Engineer: The target is the [ribosomal protein bS18]-alanine N-acetyltransferase from Marinobacterium.

Target sequence: MTDICSLNTAALSSVQTLDESCFADEPFASAWWHKAVDERGAAAWLCWRGEQLAGYCLFSRVLDEAELLRVATAPAARRQGVGIALLQHAEQALRADGIERLLLEVRQSNRSAQALYQKLGWQTIARRKDYYPHPDGYEDALIYQRTL

Starting minibinder: SDDLRDAITTIVADFTGDLEGDGDDDPYRLYIKIEPIDRPDADFAVSFRTRRVSDGELVGYDDAFLTEDELEALVDEVLNNPKFTVEIFVLPL

Predicted structure:
């Protein structure tokens, strides 16, 4: 049974562990996760399968917009629709809370993520040249928007 | 460089001038996203989104890599302009 809920204090250790596993080089610090539970400018949702955290998504909010900062899926739960379910749930919750647009930034080379976002109705609106580090120098970011 | 700083200042000034309404047309909101970065010639990645308030349409987008001094000058100029609304947010490293 897949269960999606908001980030809460009881889940902090599980979220941090999954984040460190998925983003070993760039995990968010423990203090960041503690602030995300309480701050109005952050919103996060978790996907549970039984007692195991299958994934999460994290947004930052500014006025009528929210930016997807990170979405992660546990290795054992990948390609099972966890990311889609998280983003669709987050969209419904953010729309209900007055958000009018969602934004994200993705590497130009990350075609599988872009295909997922396009399938979910996101559209490119801009490009940031040389935004991401790359072994051969830098790589462009594509900016996607989802109007709610 | 001085040329880059002048170009950014001109872009912001032109952008602000073009987007200031007469108070009865269609107000605009300028979103400024600031991200600390680790590069030799810049301290921040900055993006600018200008939106029409009535329908949220994106009417302008730009970005730049700025030093701390360039960012301070930009923010000072934008915040001292009383004719438009500015939304600023900073992401952690």
């Amino acid at each position: 049974m897949t269960d999606i809920c908001s980030l809460n204090t009881a889940a902090l250790s599980s979220v941090q562990t999954l984040d460190e596993s998925c983003f070993a080089d760039e995990p968010f610090a423990s203090a960041w996760w503690h602030k995300a539970v309480d701050e109005r400018g952050a919103a996060a949702w978790l996907c549970w399968r039984g007692e195991q955290l299958a994934g999460y998504c994290l947004f930052s909010r500014v006025l009528d917009e929210a930016e997807l900062l990170r979405v992660a899926t546990a290795p054992a739960a990948r390609r099972q629709g966890v990311g889609i379910a998280l983003l669709q749930h987050a969209e419904q919750a953010l729309r209900a809370d007055g958000i009018e647009r969602l934004l994200l930034e993705v590497r130009q080379s990350n075609r599988s993520a872009q295909a997922l976002y396009q399938k979910l109705g996101w559209q490119t609106i801009a490009r940031r040249k040389d935004y991401y580090p790359h072994p051969d120098g830098y790589e462009d970011a594509l900016i996607y928007q989802r109007t709610l | 460089s001085d040329d880059l700083r002048d170009a950014i200042t001109t872009i912001v000034a032109d952008f602000t001038g073009d987007l200031e309404g007469d108070g009865d047309d269609d107000p605009y909101r300028l979103y400024i996203k600031i991200e600390p970065i680790d590069r030799p010639d810049a301290d921040f990645a900055v993006s600018f989104r200008t939106r029409r308030v009535s329908d949220g349409e994106l009417v302008g987008y730009d970005d730049a890599f700025l030093t701390e001094d360039e960012l301070e000058a930009l923010v000072d100029e934008v915040l001292n302009n009383p004719k438009f609304t500015v939304e600023i947010f900073v992401l952690p490293l």

Analyst: Every structure and binding effect discussed here is a computed prediction rather than a measurement.

Engineer: The first edit is R to E at binder position 29, on strand 2. The arginine rests against target L63 and forms a salt bridge with target D64. How does the variant fare against the starting design?

Analyst: It fares far worse in the prediction, so the start remains the incumbent. Both contacts go, and the glutamate sits near target D64, probably turning attraction into repulsion.

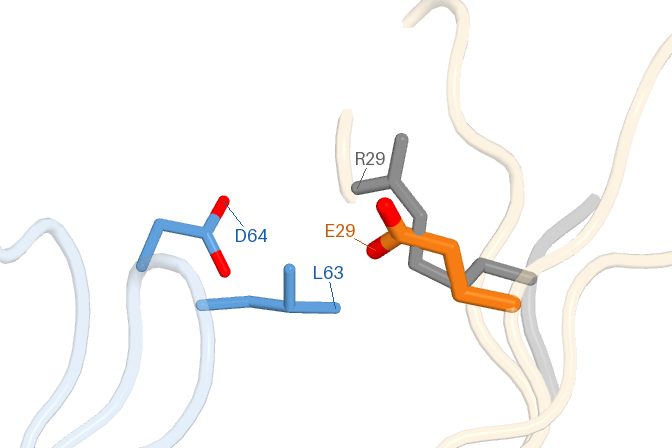
R to E at position 29, with the old side chain gray, the new one orange, and target L63 and D64 blue. The close-ups each come from a single predicted structure, whose polar contacts are dashed; the text follows the consensus of the predictions, so the two can differ.

Engineer: Consider A to K at position 45, on strand 3, where alanine touches target Y131. Does it raise, lower or preserve binding?

Analyst: It lowers predicted binding sharply. Lysine still touches target Y131, but binder E35 loses its hydrogen bond to that tyrosine and its salt bridge with target R128. The long, charged side chain seems to disturb this neighboring network.

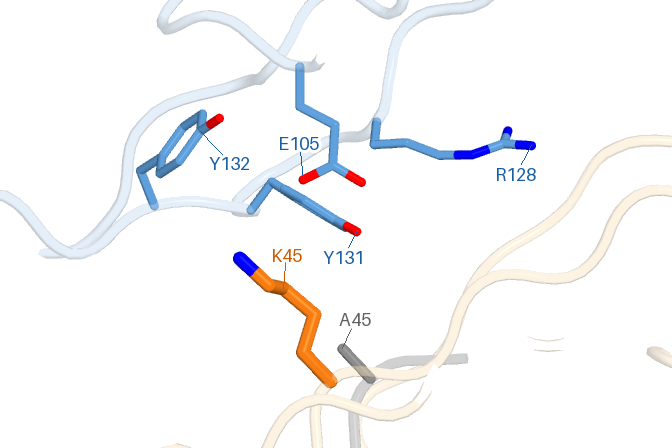
A to K at position 45, with target E105, R128, Y131 and Y132.

Engineer: Binder Y31, on strand 2, hydrogen-bonds to target D64 and lies against target E65. Classify Y to E at position 31 as affinity-enhancing, affinity-reducing or neutral.

Analyst: Strongly affinity-reducing, as modelled. No reliable bound arrangement emerges, so the new contacts are unknown. Replacing an aromatic ring with an acid beside acidic target residues is a plausible cause.

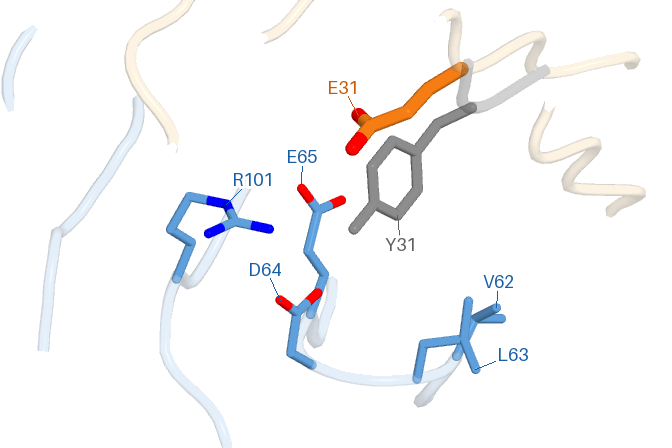
Y to E at position 31, with target V62, L63, D64, E65 and R101.

Engineer: Take Y to L at position 31 with S to R at position 47, where the strand 3 serine only grazes target R128. Tell me whether they affect binding.

Analyst: They seem to: predicted binding weakens greatly, and the binder's placement is uncertain. Leucine cannot supply the tyrosine's hydrogen bond, and arginine may repel target R128, but either edit could be responsible.

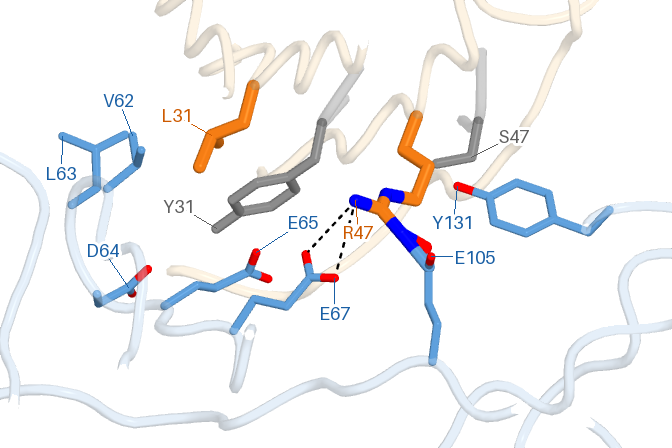
Y to L at position 31 and S to R at position 47, with target residues including D64, E65, E105 and Y131.

Engineer: Now Y to E at position 31 comes with R to K at position 51. That strand 3 arginine forms a salt bridge with target E65, hydrogen-bonds to target Q145 and lies against target R101 despite their like charges. How should this rank against the incumbent?

Analyst: Far below it, with no dependable complex predicted. The edit at position 31 is already very damaging alone, so this says little about the lysine.

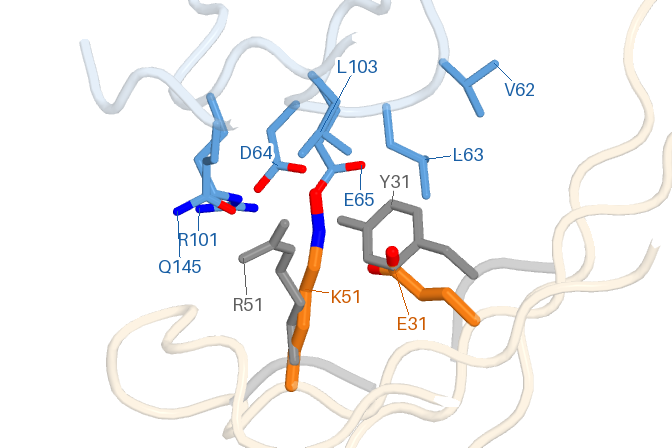
R to K at position 51 and Y to E at position 31, with target residues including D64, E65, R101 and Q145.

Engineer: How does V to E at position 46 fare together with S to D at position 47? Both original residues are on strand 3 and scarcely reach target R128.

Analyst: Far worse, and the prediction leaves the binding geometry unresolved. Acids might seem suited to a nearby arginine, but these also favor a strand less than valine does, which could unsettle the sheet.

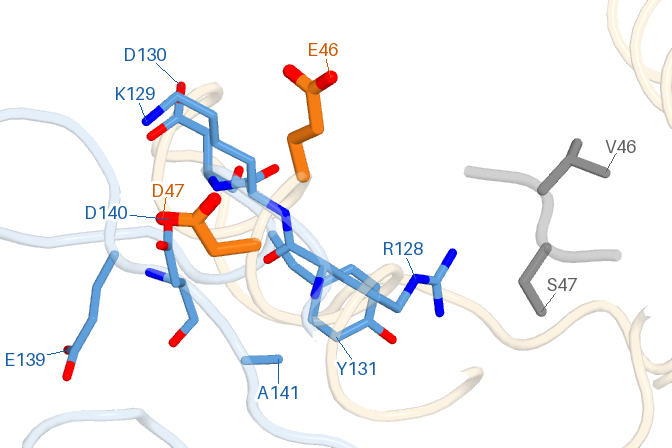
V to E at position 46 and S to D at position 47, laid onto the earlier design's pose, with target residues including R128, K129, D130 and Y131.

Engineer: Consider R to K at position 51 again, with F to R at position 65. The phenylalanine, on strand 4, brushes target K129, D130 and Y131. Is binding raised, lowered or preserved?

Analyst: Greatly lowered, by the computation, with no trustworthy pose to inspect. Lysine may not reproduce arginine's bonding, or the ring may matter; neither edit is tried alone.

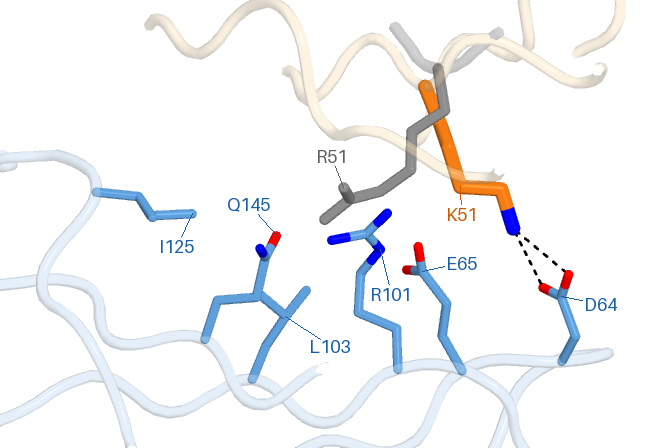
R to K at position 51, with target residues including E65, R101 and Q145.

Engineer: Classify G to D at position 56, where a loop glycine makes marginal contact with target R101.

Analyst: Affinity-reducing in the prediction. The aspartate lands near target D64 and E100, so repulsion probably outweighs any attraction to the arginine.

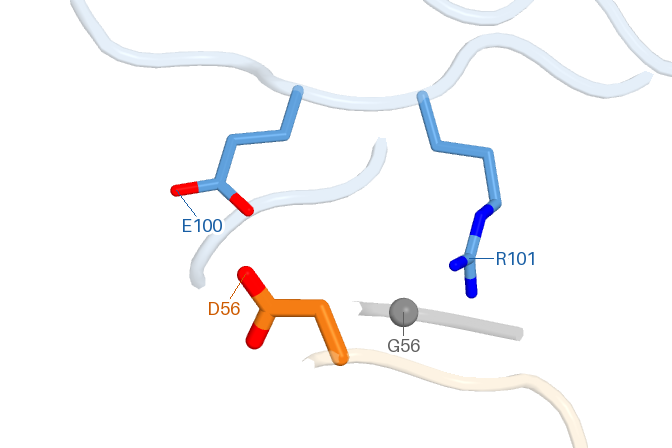
G to D at position 56, with target E100 and R101.

Engineer: Binder E87, on strand 5, leans on target L63. Tell me whether E to R at position 87 affects binding.

Analyst: It seems to: predicted binding improves greatly, and this variant becomes the incumbent. Arginine keeps that contact, while binder T10 and V12 now meet target V62 and L63, respectively. Binder Y61 trades target R128 for I143. The arginine shows no salt bridge, but positive charge may suit a target stretch carrying D64 and E65.

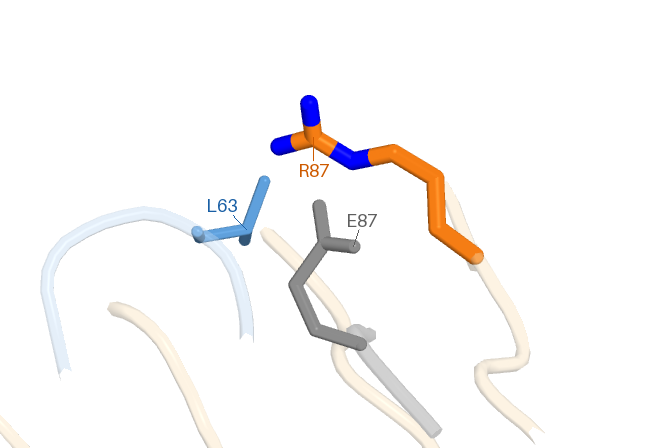
E to R at position 87, with the old binder laid onto the new pose beside target L63.

Engineer: How should V to I at position 90 rank against the new incumbent? This strand 5 valine has no lasting target contact.

Analyst: About level in predicted binding, so the edit is not kept. Isoleucine does not engage the target either, which fits a conservative change outside the interface.

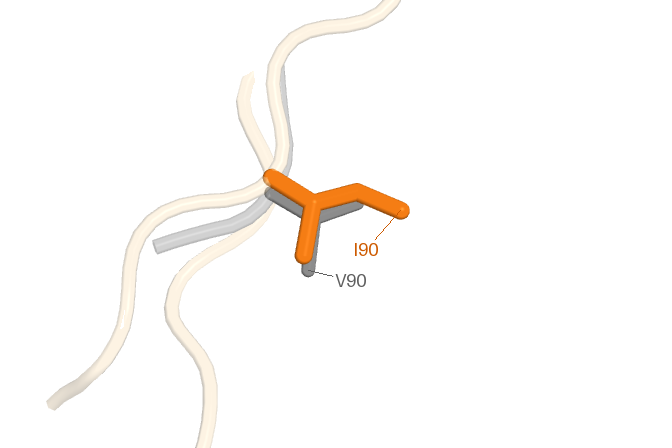
V to I at position 90, with no target residue close enough to draw.

Engineer: How does V to F at position 12 fare? That is the strand 1 valine now touching target L63.

Analyst: It is predicted to fare worse. Phenylalanine holds no steady contact, and binder T10 and F89 lose their packing against target V62 and L63, respectively. The ring may be too bulky to sit as valine does.

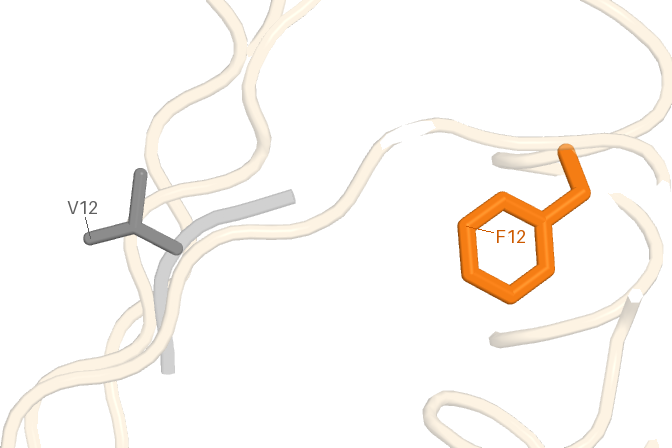
V to F at position 12, with the old binder laid onto the new pose and no target residue near enough to draw.

Engineer: Consider I to M at position 8 with R to L at position 39. The strand 1 isoleucine skims target W32. The loop arginine hydrogen-bonds to the backbone of target D130 and Y131 and rests on target Y138. What happens to binding?

Analyst: Predicted binding drops. Methionine reaches target L69 and leucine still meets target Y138, but the backbone hydrogen bonds disappear. Their loss is a likely cost, though the edits cannot be separated.

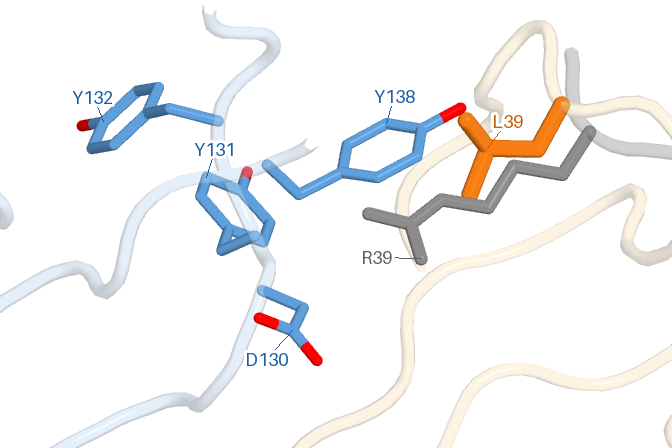
R to L at position 39, with target D130, Y131, Y132 and Y138.

Engineer: In the incumbent, binder F65 lies against target D130. Classify F to H at position 65.

Analyst: Affinity-reducing, as computed. Histidine keeps that contact, while binder L93 loses a backbone hydrogen bond with target W32. The local contacts don't explain the decline.

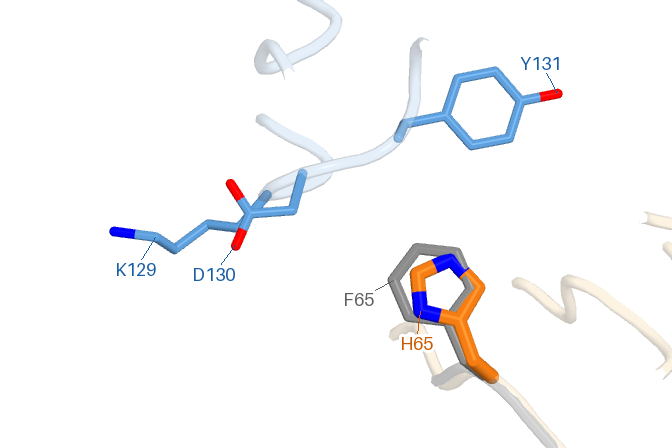
F to H at position 65, with target K129, D130 and Y131.

Engineer: Does T to Y at position 10 affect binding? The threonine, on strand 1, touches target V62.

Analyst: It doesn't appear to in the prediction, so threonine stays. Tyrosine keeps the contact and adds hydrogen bonds to target S60 and E67. Losses elsewhere may offset them: the binder's tail releases target W32, and binder R39 loses its bond to the backbone of target Y131.

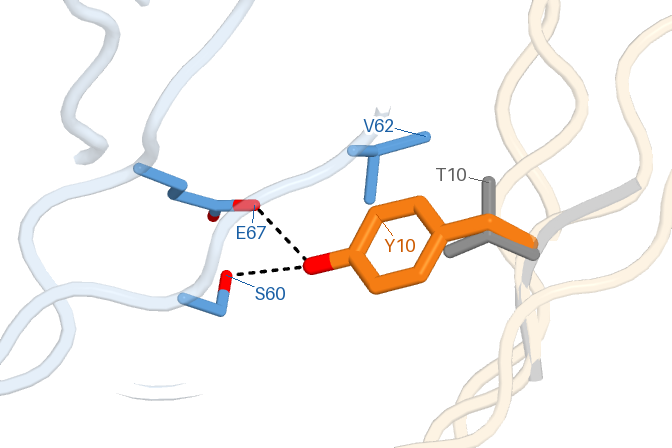
T to Y at position 10, with target S60, V62 and E67.

Engineer: On strand 2, take K to R at position 33 with E to R at position 35. The lysine forms salt bridges with target E67 and E105, near target R128. The glutamate, close to target E105, pairs with R128 and both touches and hydrogen-bonds to target Y131. Where does the variant rank?

Analyst: Below the incumbent in predicted binding. Binder R33 keeps the salt bridges, and both arginines hydrogen-bond to target Y131. Position 35 loses its packing there and its bridge to target R128. That may be the cost, although binder D63 picks up a bridge to that arginine and neither edit is isolated.

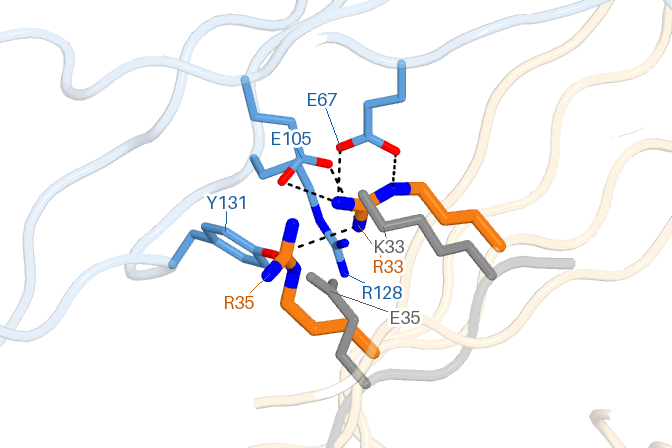
K to R at position 33 and E to R at position 35, with target E67, E105, R128 and Y131.

Engineer: How does R to Y at position 87 fare, replacing the arginine that rests on target L63?

Analyst: Worse, as modelled. Tyrosine touches both target V62 and L63, but binder T10 and V12 lose their hold on them. With glutamate also ranking below arginine, this position seems to prefer a long, positive side chain.

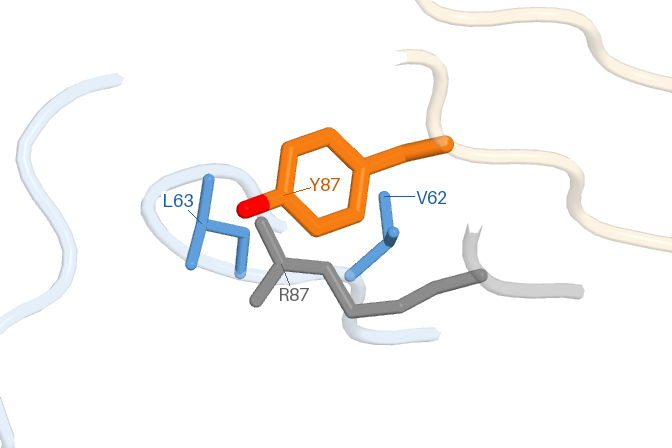
R to Y at position 87, with the old binder laid onto the new pose beside target V62 and L63.

Engineer: Consider P to E at position 27 with F to Y at position 89. The strand 2 proline has no persistent target contact, and the strand 5 phenylalanine lies against target V62 and L63. Do they raise, lower or preserve binding?

Analyst: They raise predicted binding, and both pass into the incumbent. Glutamate stays out of steady contact and tyrosine keeps the ring's packing, while binder V12 loses target L63 and some contacts with target W32 go. The contacts don't explain the gain, and neither edit can take sole credit.

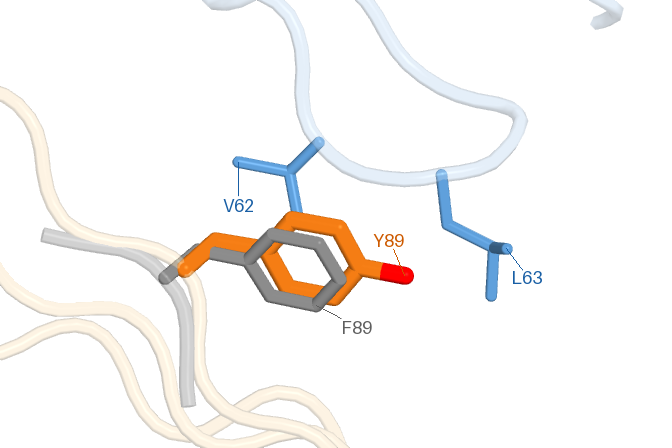
F to Y at position 89, with target V62 and L63.

Engineer: Classify D to S at position 63, where the strand 4 aspartate sits against target R128.

Analyst: About neutral for predicted affinity, so the incumbent stands. Serine only brushes target R128 and K129, suggesting that the aspartate's contact contributes little.

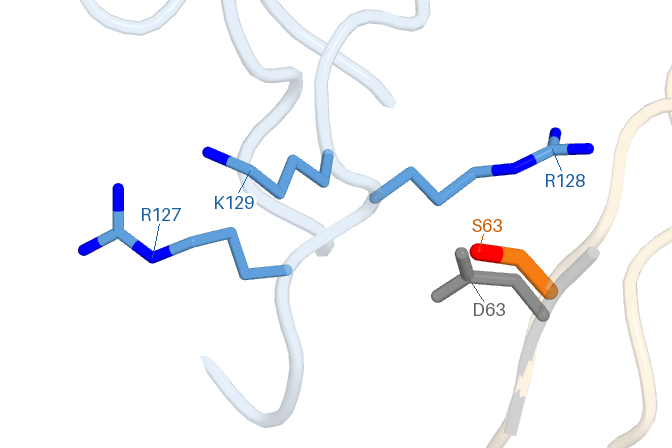
D to S at position 63, with target R127, R128 and K129.

Engineer: Which design is best overall?

Analyst: The one carrying E to R at position 87, P to E at position 27 and F to Y at position 89. It is predicted to bind far better than the start, with a confidently modelled interface.

Final sequence: SDDLRDAITTIVADFTGDLEGDGDDDEYRLYIKIEPIDRPDADFAVSFRTRRVSDGELVGYDDAFLTEDELEALVDEVLNNPKFTVRIYVLPL

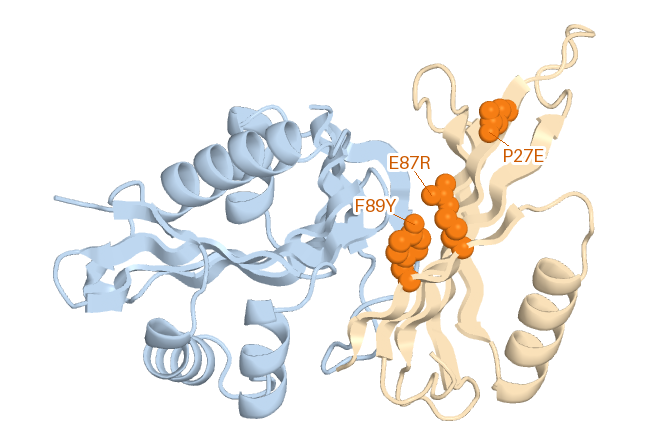
The whole final complex, with the target pale blue, the binder pale orange and side chains that differ from the start as orange spheres.

Engineer: What does this target want from a binder?

Analyst: The predictions favor positive side chains facing its acids: binder R29 at target D64, binder R49 and R51 at target E65, and binder K33 at target E67 and E105. Of these, only position 29 is probed alone. Binder Y31 adds a ring that hydrogen-bonds to target D64 and R101. Around target V62 and L63, they favor arginine at binder position 87, alongside an aromatic ring at 89 and valine over phenylalanine at 12.

The target stretch from R128 to Y131 appears to want different partners: an acid at binder position 35, an arginine at 39 to bond with its backbone, a small residue at 45 and phenylalanine at 65. Binder positions 10, 63 and 90 tolerate the edits tried.

The predictions disfavor acids at binder positions 29, 31, 56 and 87, and larger side chains that disrupt their neighbors' contacts.